Biochemist: The target is a YopX family protein from Helicobacter: MKKNVIARGEMWHIQVMRKGRRIRFSTKLKANKENKEYILRNFEKLIEEYLNPPEFLNMQKNSFALFATDEIEMWSGYTDSTGKRIYENDLVEVNNEGIDISFVGVVKFCKDSKAFEVESNALADIFDFKCEVEVVGYKE

The starting design is a 63-residue minibinder: NMTVAYALRMMDFLVRLYEAQVRQVRAEVGDPAEAERQIAELAERLESRIDRVIEMYDEEQRQ

Structure prediction before any mutation:
């Protein structure tokens, strides 16, 4: 599995895929080269510690809410044309040559419709209309 | 087979896409003249796309 270490603001973040979720969390380490090397050497350990925190940290779970940059992004239930799962906050390219459609947008979950949408259109409709969808990035 | 209901859903999808793109142009394009030009292009594309949906429907009815 790729070791995905991303600079977000002044800190390194780790991104992993686990059980239908894309999880990005702050390592709390400044985004410099030495810290990146440390993170890469300890990649699985840091992920395990985040997913299975010590008992005293579980008792202080309000303190974990202070990591505003931590994100858990849900799988939409759909797969793109290359076989990649489409997650919340993915940037997708949508094409349908028959009706002259080509646009890029961010996948968002809309609470009102209870559906994943791109540019105010449900992913379910996009796929039902035989559009081709490709993940081309994600919102940072 | 493409039903009338399906074709209407496709047209609704195209209108929603157009509206979202217009909102984006108005939010991001500072020059009013350039924004107006881009919106006019979006409107022309919407018309063309709706025409294509109608043609797809008509073609399927001939089969």
């Amino acid at each position: 599995m790729k070791k995905n270490v991303i600079a977000r603001g002044e800190m390194w973040h780790i991104q992993v895929m686990r059980k239908g979720r894309r999880i990005r969390f702050s390592t709390k380490l400044k985004a410099n080269k030495e810290n990146k090397e440390y993170i890469l050497r300890n990649f699985e350990k840091l992920i395990e510690e985040y997913l299975n925190p010590p008992e005293f940290l579980n008792m202080q779970k309000n303190s974990f809410a202070l990591f505003a940059t931590d994100e858990i992004e849900m799988w939409s239930g759909y797969t793109d044309s290359t076989g990649k799962r489409i997650y919340e906050n993915d940037l997708v390219e949508v094409n349908n040559e028959g009706i002259d459609i080509s646009f890029v947008g961010v996948v968002k979950f809309c609470k009102d419709s209870k559906a994943f949408e791109v540019e105010s259109n449900a992913l379910a409709d996009i796929f039902d209309f035989k559009c081709e969808v490709e993940v081309v990035g994600y919102k940072e | 087979n493409m039903t009338v209901a399906y074709a209407l859903r496709m047209m609704d999808f195209l209108v929603r896409l157009y509206e979202a793109q217009v909102r984006q142009v108005r939010a991001e394009v500072g020059d009013p003249a350039e924004a107006e030009r881009q919106i006019a292009e979006l409107a022309e594309r919407l018309e063309s796309r709706i025409d294509r949906v109608i043609e797809m429907y008509d073609e399927e009815q001939r089969q």

Where do they meet?

Structural biologist: The target offers a hydrophobic patch of Ile99, Ile101, Phe103, Ile126 and Phe129, bordered by acidic residues. The binder's first helix lies across it, while the second meets the target's stretch from Glu97 to Ile101. All structures and outcomes here are predictions, so experiments might show something different.

Biochemist: The starting design is our reference until something beats it. In the first round, is p.Gln21Asn predicted to bind worse?

Structural biologist: Yes, far worse. The binder's Gln21, in the first helix, only grazes target Phe103, yet shortening it leaves no reliable binding pose. So slight a contact doesn't explain the loss.

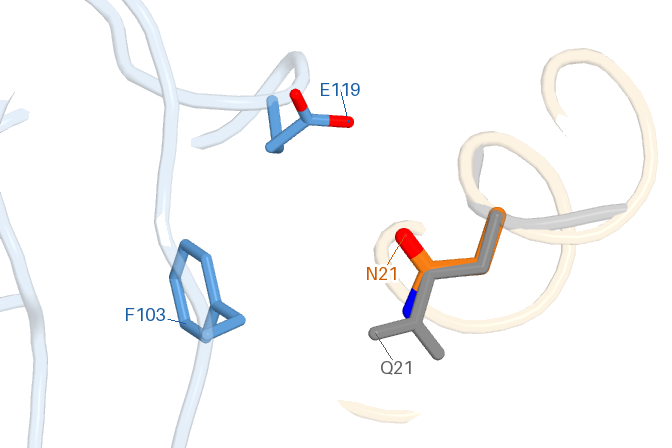
The p.Gln21Asn variant overlaid on the reference pose near target Phe103 and Glu119, with the old side chain gray, the new one orange and target residues blue. Dashes in these pictures mark polar contacts in a single prediction; only those that persist from model to model count as bonds in the text.

Biochemist: Does p.Arg16Lys compromise recognition of the target?

Structural biologist: No, predicted recognition is about the same, so the reference stays. Arg16, in the first helix, rests against target Asn121, while lysine just brushes Glu119, Ser120 and Asn121. Keeping a long, positive side chain may be enough.

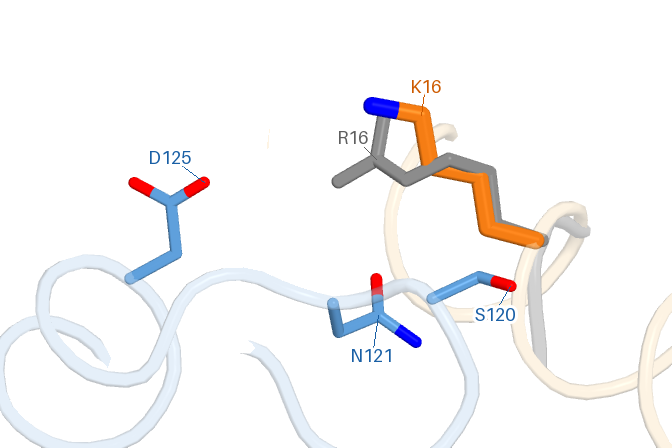
The p.Arg16Lys edit beside target Ser120, Asn121 and Asp125.

Biochemist: Is the combination of p.Tyr6Lys, p.Arg9Ser and p.Phe13Thr an improvement?

Structural biologist: No, it's a large predicted step backward, with no convincing pose. All three original residues touch target Phe129. Tyr6 also hydrogen-bonds to the target's Asp128 backbone, Arg9 forms salt bridges with Asp125 and Asp128, and Phe13 covers Ile101, Asn121 and Ile126. Losing aromatic packing and charge pairing probably hurts, but the effects can't be separated.

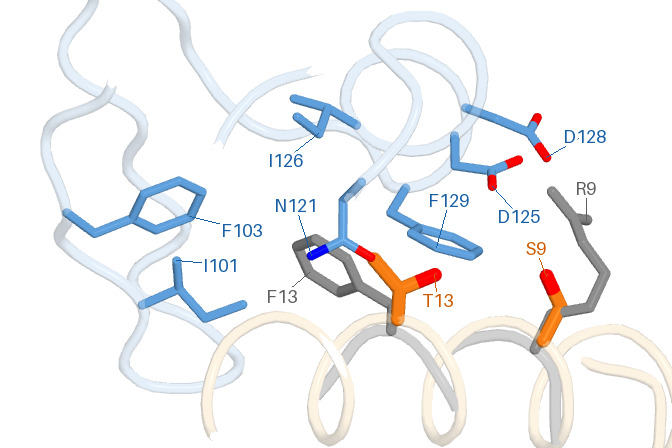
The p.Phe13Thr and p.Arg9Ser edits overlaid on the reference pose near target Ile101, Asp125, Asp128 and Phe129.

Biochemist: Is a variant with p.Met10Trp, p.Leu17Phe and p.Arg52Val worse at binding?

Structural biologist: Yes, far worse in the prediction, and its placement is uncertain. In the reference, Met10 lies against target Ile99 and Phe129, and Leu17 against Phe103 and Glu119. Arg52, in the second helix, hydrogen-bonds to the target's Glu97 backbone. The rings may crowd the interface, and valine's side chain cannot make that bond.

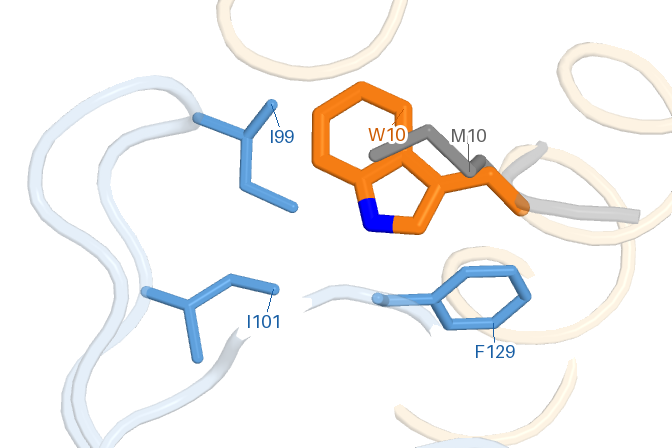
The p.Met10Trp edit overlaid on the reference pose near target Ile99, Ile101 and Phe129.

Biochemist: Does p.Leu17Met compromise recognition?

Structural biologist: Yes, modelled recognition suffers. Methionine keeps target Phe103 but trades Glu119 for Ile101. The binder's Arg49 gains a salt bridge to target Asp100 while losing its packing against Ile101. The flexible methionine may fit less snugly than leucine.

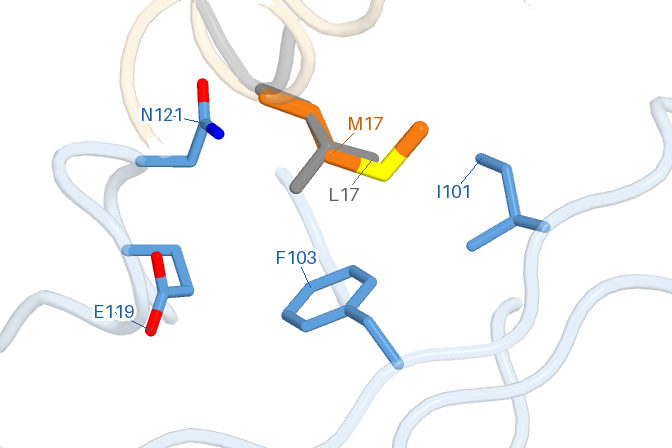
The p.Leu17Met edit among target Ile101, Phe103 and Glu119.

Biochemist: Do p.Met10Asn, p.Arg49Tyr and p.Arg52Lys together improve on the reference?

Structural biologist: No, predicted binding falls sharply, and no dependable pose emerges. Asparagine puts a polar group where Met10 meets hydrophobic side chains. Arg49 and Arg52 hydrogen-bond to the target backbone at Asp100 and Glu97, respectively, and their replacements may not reproduce that geometry.

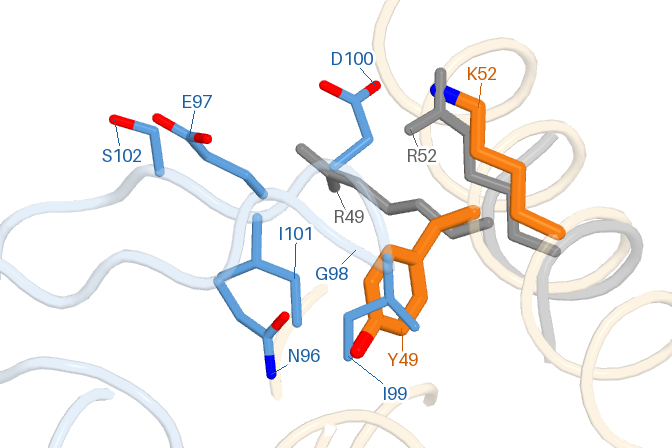
The p.Arg49Tyr and p.Arg52Lys edits overlaid on the reference pose near target Glu97, Ile99, Asp100 and Ile101.

Biochemist: Is p.Arg49Ile worse at binding than the reference?

Structural biologist: Yes, it's predicted to be worse, with an unresolved pose. Arg49 lies along target Asp100 and Ile101 besides bonding to the backbone. Isoleucine offers hydrophobic surface but lacks the reach, charge and side-chain donors that this acidic edge probably favors.

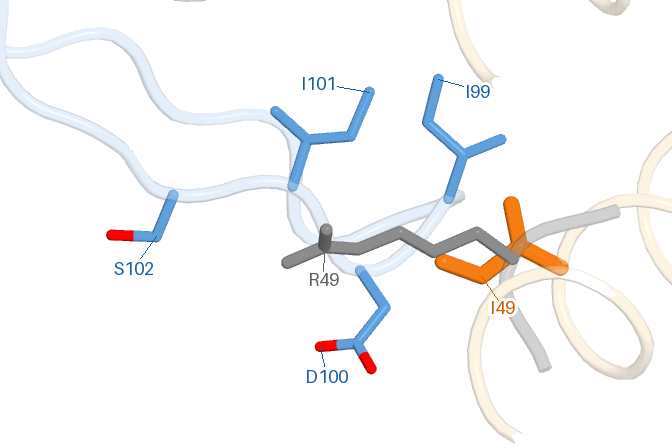
The p.Arg49Ile edit beside target Asp100 and Ile101.

Biochemist: Does p.Arg23His compromise recognition?

Structural biologist: No, computed recognition is essentially unaffected, and the reference stays. This first-helix position loses its hydrogen bond to target Ser120, and histidine finds no lasting partner. The binder's Met56 also loses contact with target Ile99, so both interactions appear dispensable.

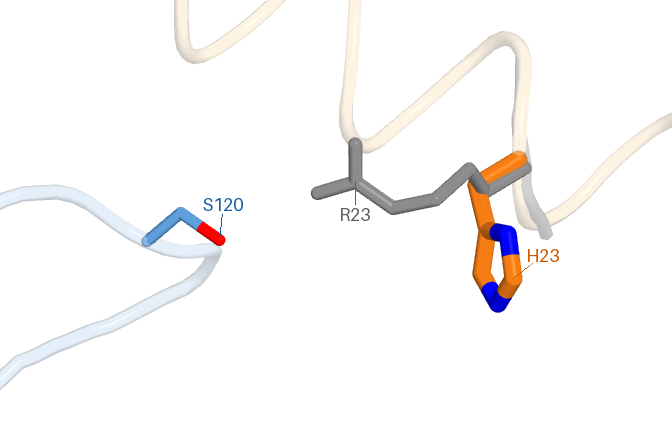
The p.Arg23His edit near target Ser120.

Biochemist: Is combining p.Met10Ser, p.Phe13Ile and p.Leu17Val an improvement?

Structural biologist: No, it's a predicted step backward, without a trustworthy pose. These binder positions cover target Ile99, Ile101, Phe103 and Phe129 from successive helical turns. Shrinking them all probably leaves the patch poorly filled.

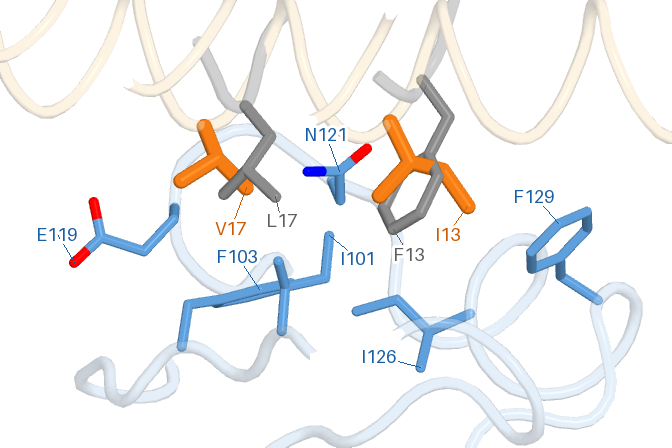
The p.Phe13Ile and p.Leu17Val edits facing target Ile101, Phe103 and Phe129.

Biochemist: Is p.Leu14Met worse at binding?

Structural biologist: No, it's predicted to be better, and becomes the reference. Leu14, in the first helix, touches target Ile101, whereas the longer methionine also reaches Ile99. The binder's Arg49 gains a salt bridge with target Asp100 too. That bridge also appears in the weaker p.Leu17Met variant, so the added packing may matter more.

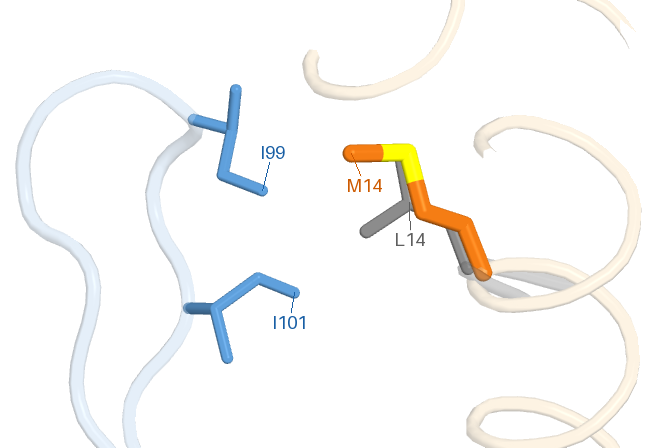
The p.Leu14Met edit beside target Ile99 and Ile101.

Biochemist: On that reference, does p.Arg16Gln compromise recognition?

Structural biologist: Yes, severely in the prediction, leaving no clear pose. Arg16 now only skims target Glu119, Ser120 and Asn121, so direct contacts explain little. Since lysine is tolerated in the starting design, positive charge near this acidic surface may be what counts.

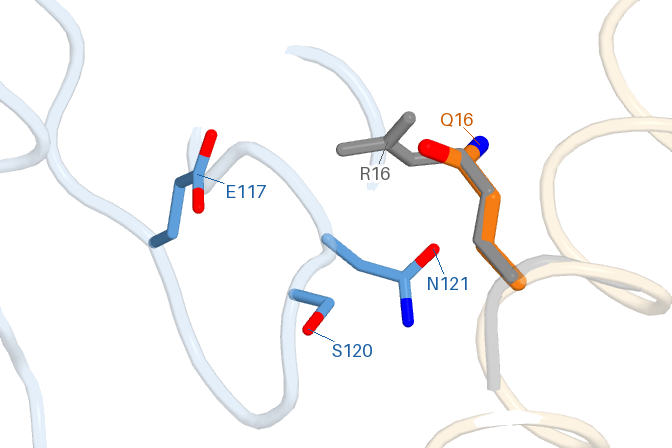
The p.Arg16Gln edit near target Glu117, Ser120 and Asn121.

Biochemist: Is the variant with p.Met14Leu, p.Leu17His and p.Ile50Lys an improvement?

Structural biologist: Yes, a large predicted improvement, and it becomes the reference. His17 sits against target Ile101 and Phe103 and hydrogen-bonds to Glu119, which leucine only touches. Position 14 returns to leucine, giving up target Ile99. Position 50, in the second helix, has no persistent target contact before or after.

Elsewhere, the binder's Phe13 gains target Ile99 and Phe103 but loses Ile126 and a backbone hydrogen bond to Asn121. Tyr6 adds packing against target Asp128, and Arg23 loses its bond to Ser120. Histidine's polar ring is an appealing explanation, but this round doesn't isolate it.

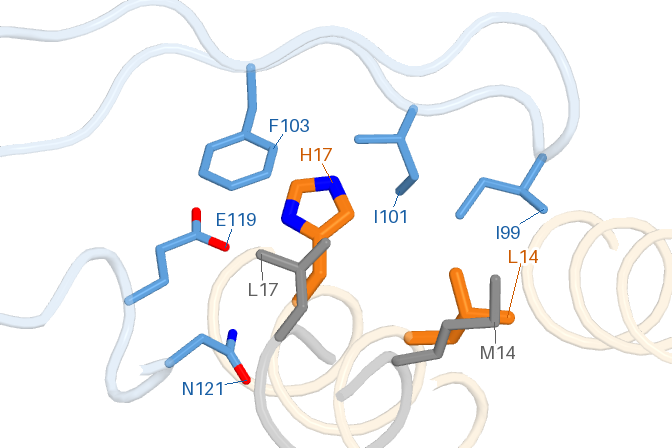
The p.Leu17His and p.Met14Leu edits among target Ile99, Ile101, Phe103 and Glu119.

Biochemist: Do p.Tyr6Met, p.Leu14Phe and p.Ala20His make binding worse?

Structural biologist: Yes, predicted binding is far worse. Met6 keeps target Phe129 but loses Asp128, including the backbone hydrogen bond. Phe14 reaches target Ile99 while the binder's Met10 and Phe13 lose it, suggesting that the ring displaces its neighbors. His20 hydrogen-bonds to target Glu119 and Ser120, where alanine simply touches Glu119, but these gains apparently don't compensate.

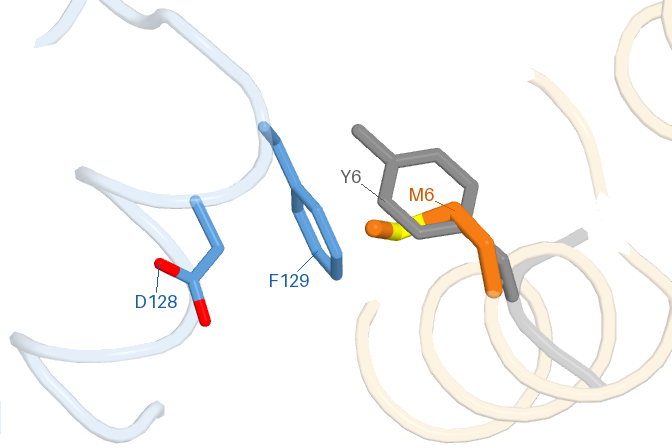
The p.Tyr6Met edit beside target Asp128 and Phe129.

Biochemist: Do p.Met10Ala, p.Leu14Glu and p.Arg45Tyr compromise recognition?

Structural biologist: Yes, modelled recognition drops steeply, with no settled pose. Alanine probably cannot span target Ile99 and Phe129 as Met10 does, and glutamate brings charge to where Leu14 meets Ile101. Tyrosine cannot keep the salt bridge between Arg45, in the second helix, and target Asp100. Any of these could contribute.

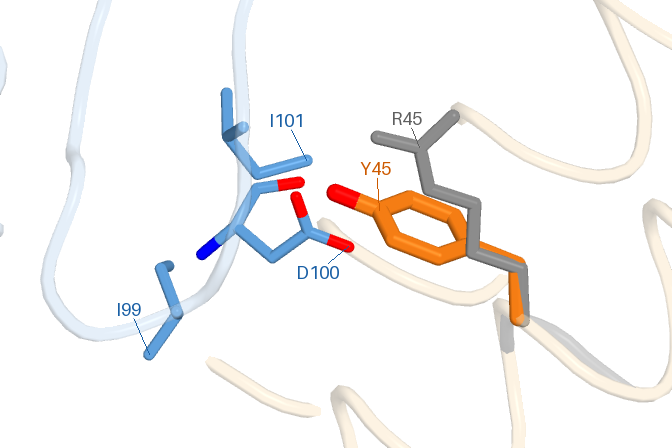
The p.Arg45Tyr edit overlaid on the reference pose near target Ile99, Asp100 and Ile101.

Biochemist: Are p.Arg16Met, p.Arg49Ala and p.Arg52Leu together an improvement?

Structural biologist: No, they're a major predicted setback, and the binder can't be placed reliably. Arg16 contacts target Asn121, Arg49 pairs with Asp100, and Arg52 bonds to the Glu97 backbone. Nonpolar replacements remove hydrogen-bond donors and probably weaken attraction to the acidic border.

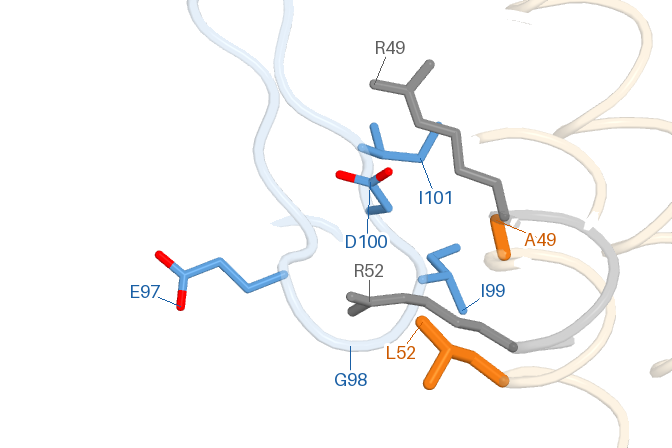
The p.Arg52Leu and p.Arg49Ala edits beside target Glu97, Ile99, Asp100 and Ile101.

Biochemist: Is p.Leu14Ile worse at binding than the reference?

Structural biologist: Yes, it's computed to be worse. Both side chains touch target Ile101, so the contacts don't explain it. Isoleucine branches closer to the backbone, which may suit this helix less well.

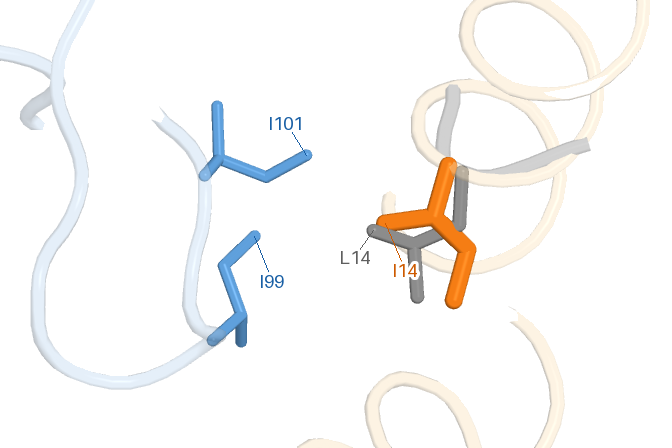
The p.Leu14Ile edit near target Ile99 and Ile101.

Biochemist: Does p.Phe13Val compromise recognition?

Structural biologist: Yes, predicted recognition is badly compromised, and no credible pose remains. The binder's Phe13 nestles among target Ile99, Ile101, Phe103, Asn121, Phe129 and Cys131. Valine is hydrophobic too, but probably much too small to fill that space.

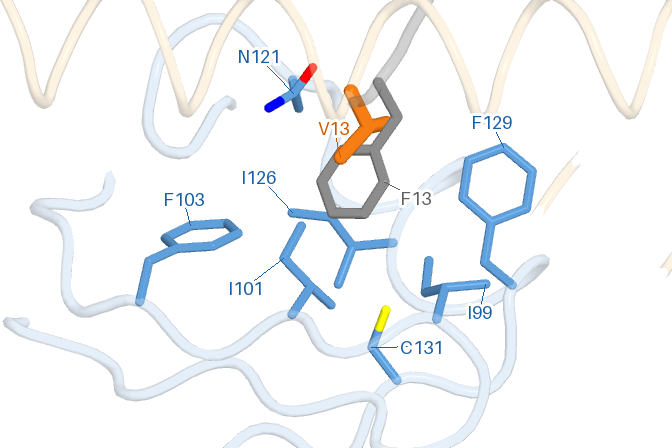
The p.Phe13Val edit among target Ile99, Ile101, Phe103, Phe129 and Cys131.

Biochemist: Is p.His17Phe an improvement?

Structural biologist: No, it's a large step backward in predicted binding. Phenylalanine still meets target Ile101 and Phe103 but cannot hydrogen-bond to Glu119, and the binder's Phe13 loses contact with Phe103. That suggests histidine's polarity and smaller ring suit this spot.

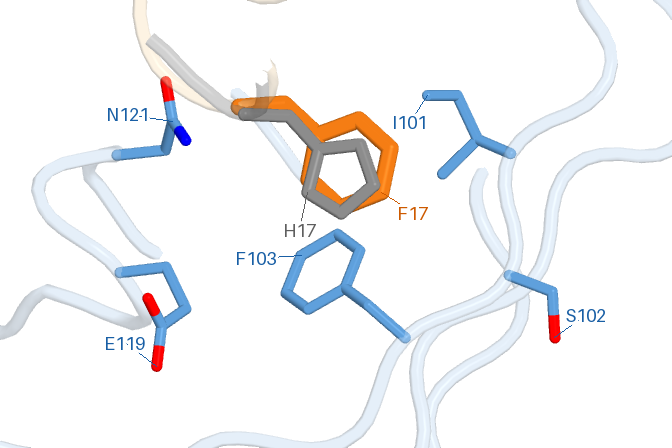
The p.His17Phe edit facing target Ile101, Phe103 and Glu119.

Biochemist: Is the variant with p.Met10Arg, p.Ala20Val and p.Arg49Thr worse at binding?

Structural biologist: Yes, far worse by prediction, with its pose in doubt. Arginine brings charge to where Met10 meets target Ile99 and Phe129, valine adds bulk beside Glu119, and threonine cannot keep Arg49's salt bridge to Asp100. Their individual shares are unknown.

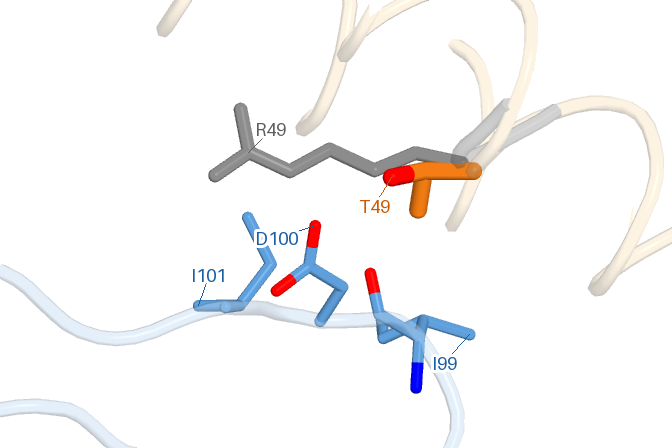
The p.Arg49Thr edit overlaid on the reference pose near target Ile99, Asp100 and Ile101.

Biochemist: Which design comes out best overall?

Structural biologist: The one differing from the start by p.Leu17His and p.Ile50Lys, with a confidently modelled interface and far better predicted binding: NMTVAYALRMMDFLVRHYEAQVRQVRAEVGDPAEAERQIAELAERLESRKDRVIEMYDEEQRQ

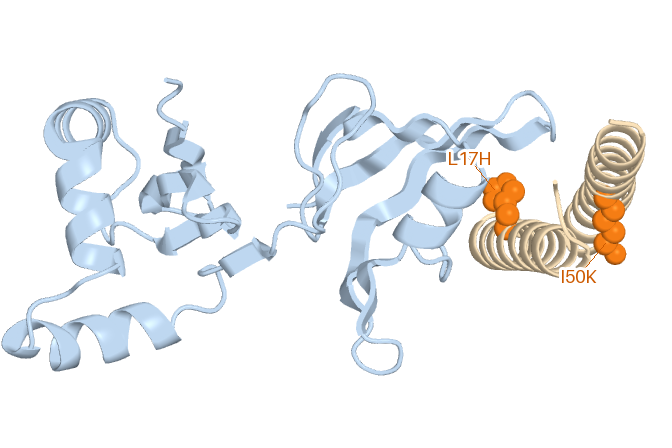
The final complex, with the target pale blue, the binder pale orange and the side chains changed by p.Leu17His and p.Ile50Lys as orange spheres.

Biochemist: So what does this target want from a binder?

Structural biologist: The predictions favor a hydrophobic center with a positive border. On the binder's first helix, that means a large aromatic at 13, methionine at 10, and leucine or methionine at 14, although methionine's advantage is seen only alongside Leu17. Histidine at 17 combines packing with a hydrogen bond to target Glu119, while the contribution of the binder's Lys50 remains unresolved.

Around that center, they favor a positive side chain at 16 and arginine at 49, facing target Asp100. The binder's Tyr6 and Arg9 engage the target around Asp128, and Arg45 and Arg52 engage Asp100 and Glu97. These look worth keeping, though they, like Met10, are only changed in combinations. Position 23 appears more forgiving.

The predictions argue against shrinking Phe13, shortening Gln21, neutralizing 16 or 49, and placing isoleucine at 14 or phenylalanine or methionine at 17. Combined edits also caution against charges or bulky rings at 10 and 14, where the binder meets the target's hydrophobic patch.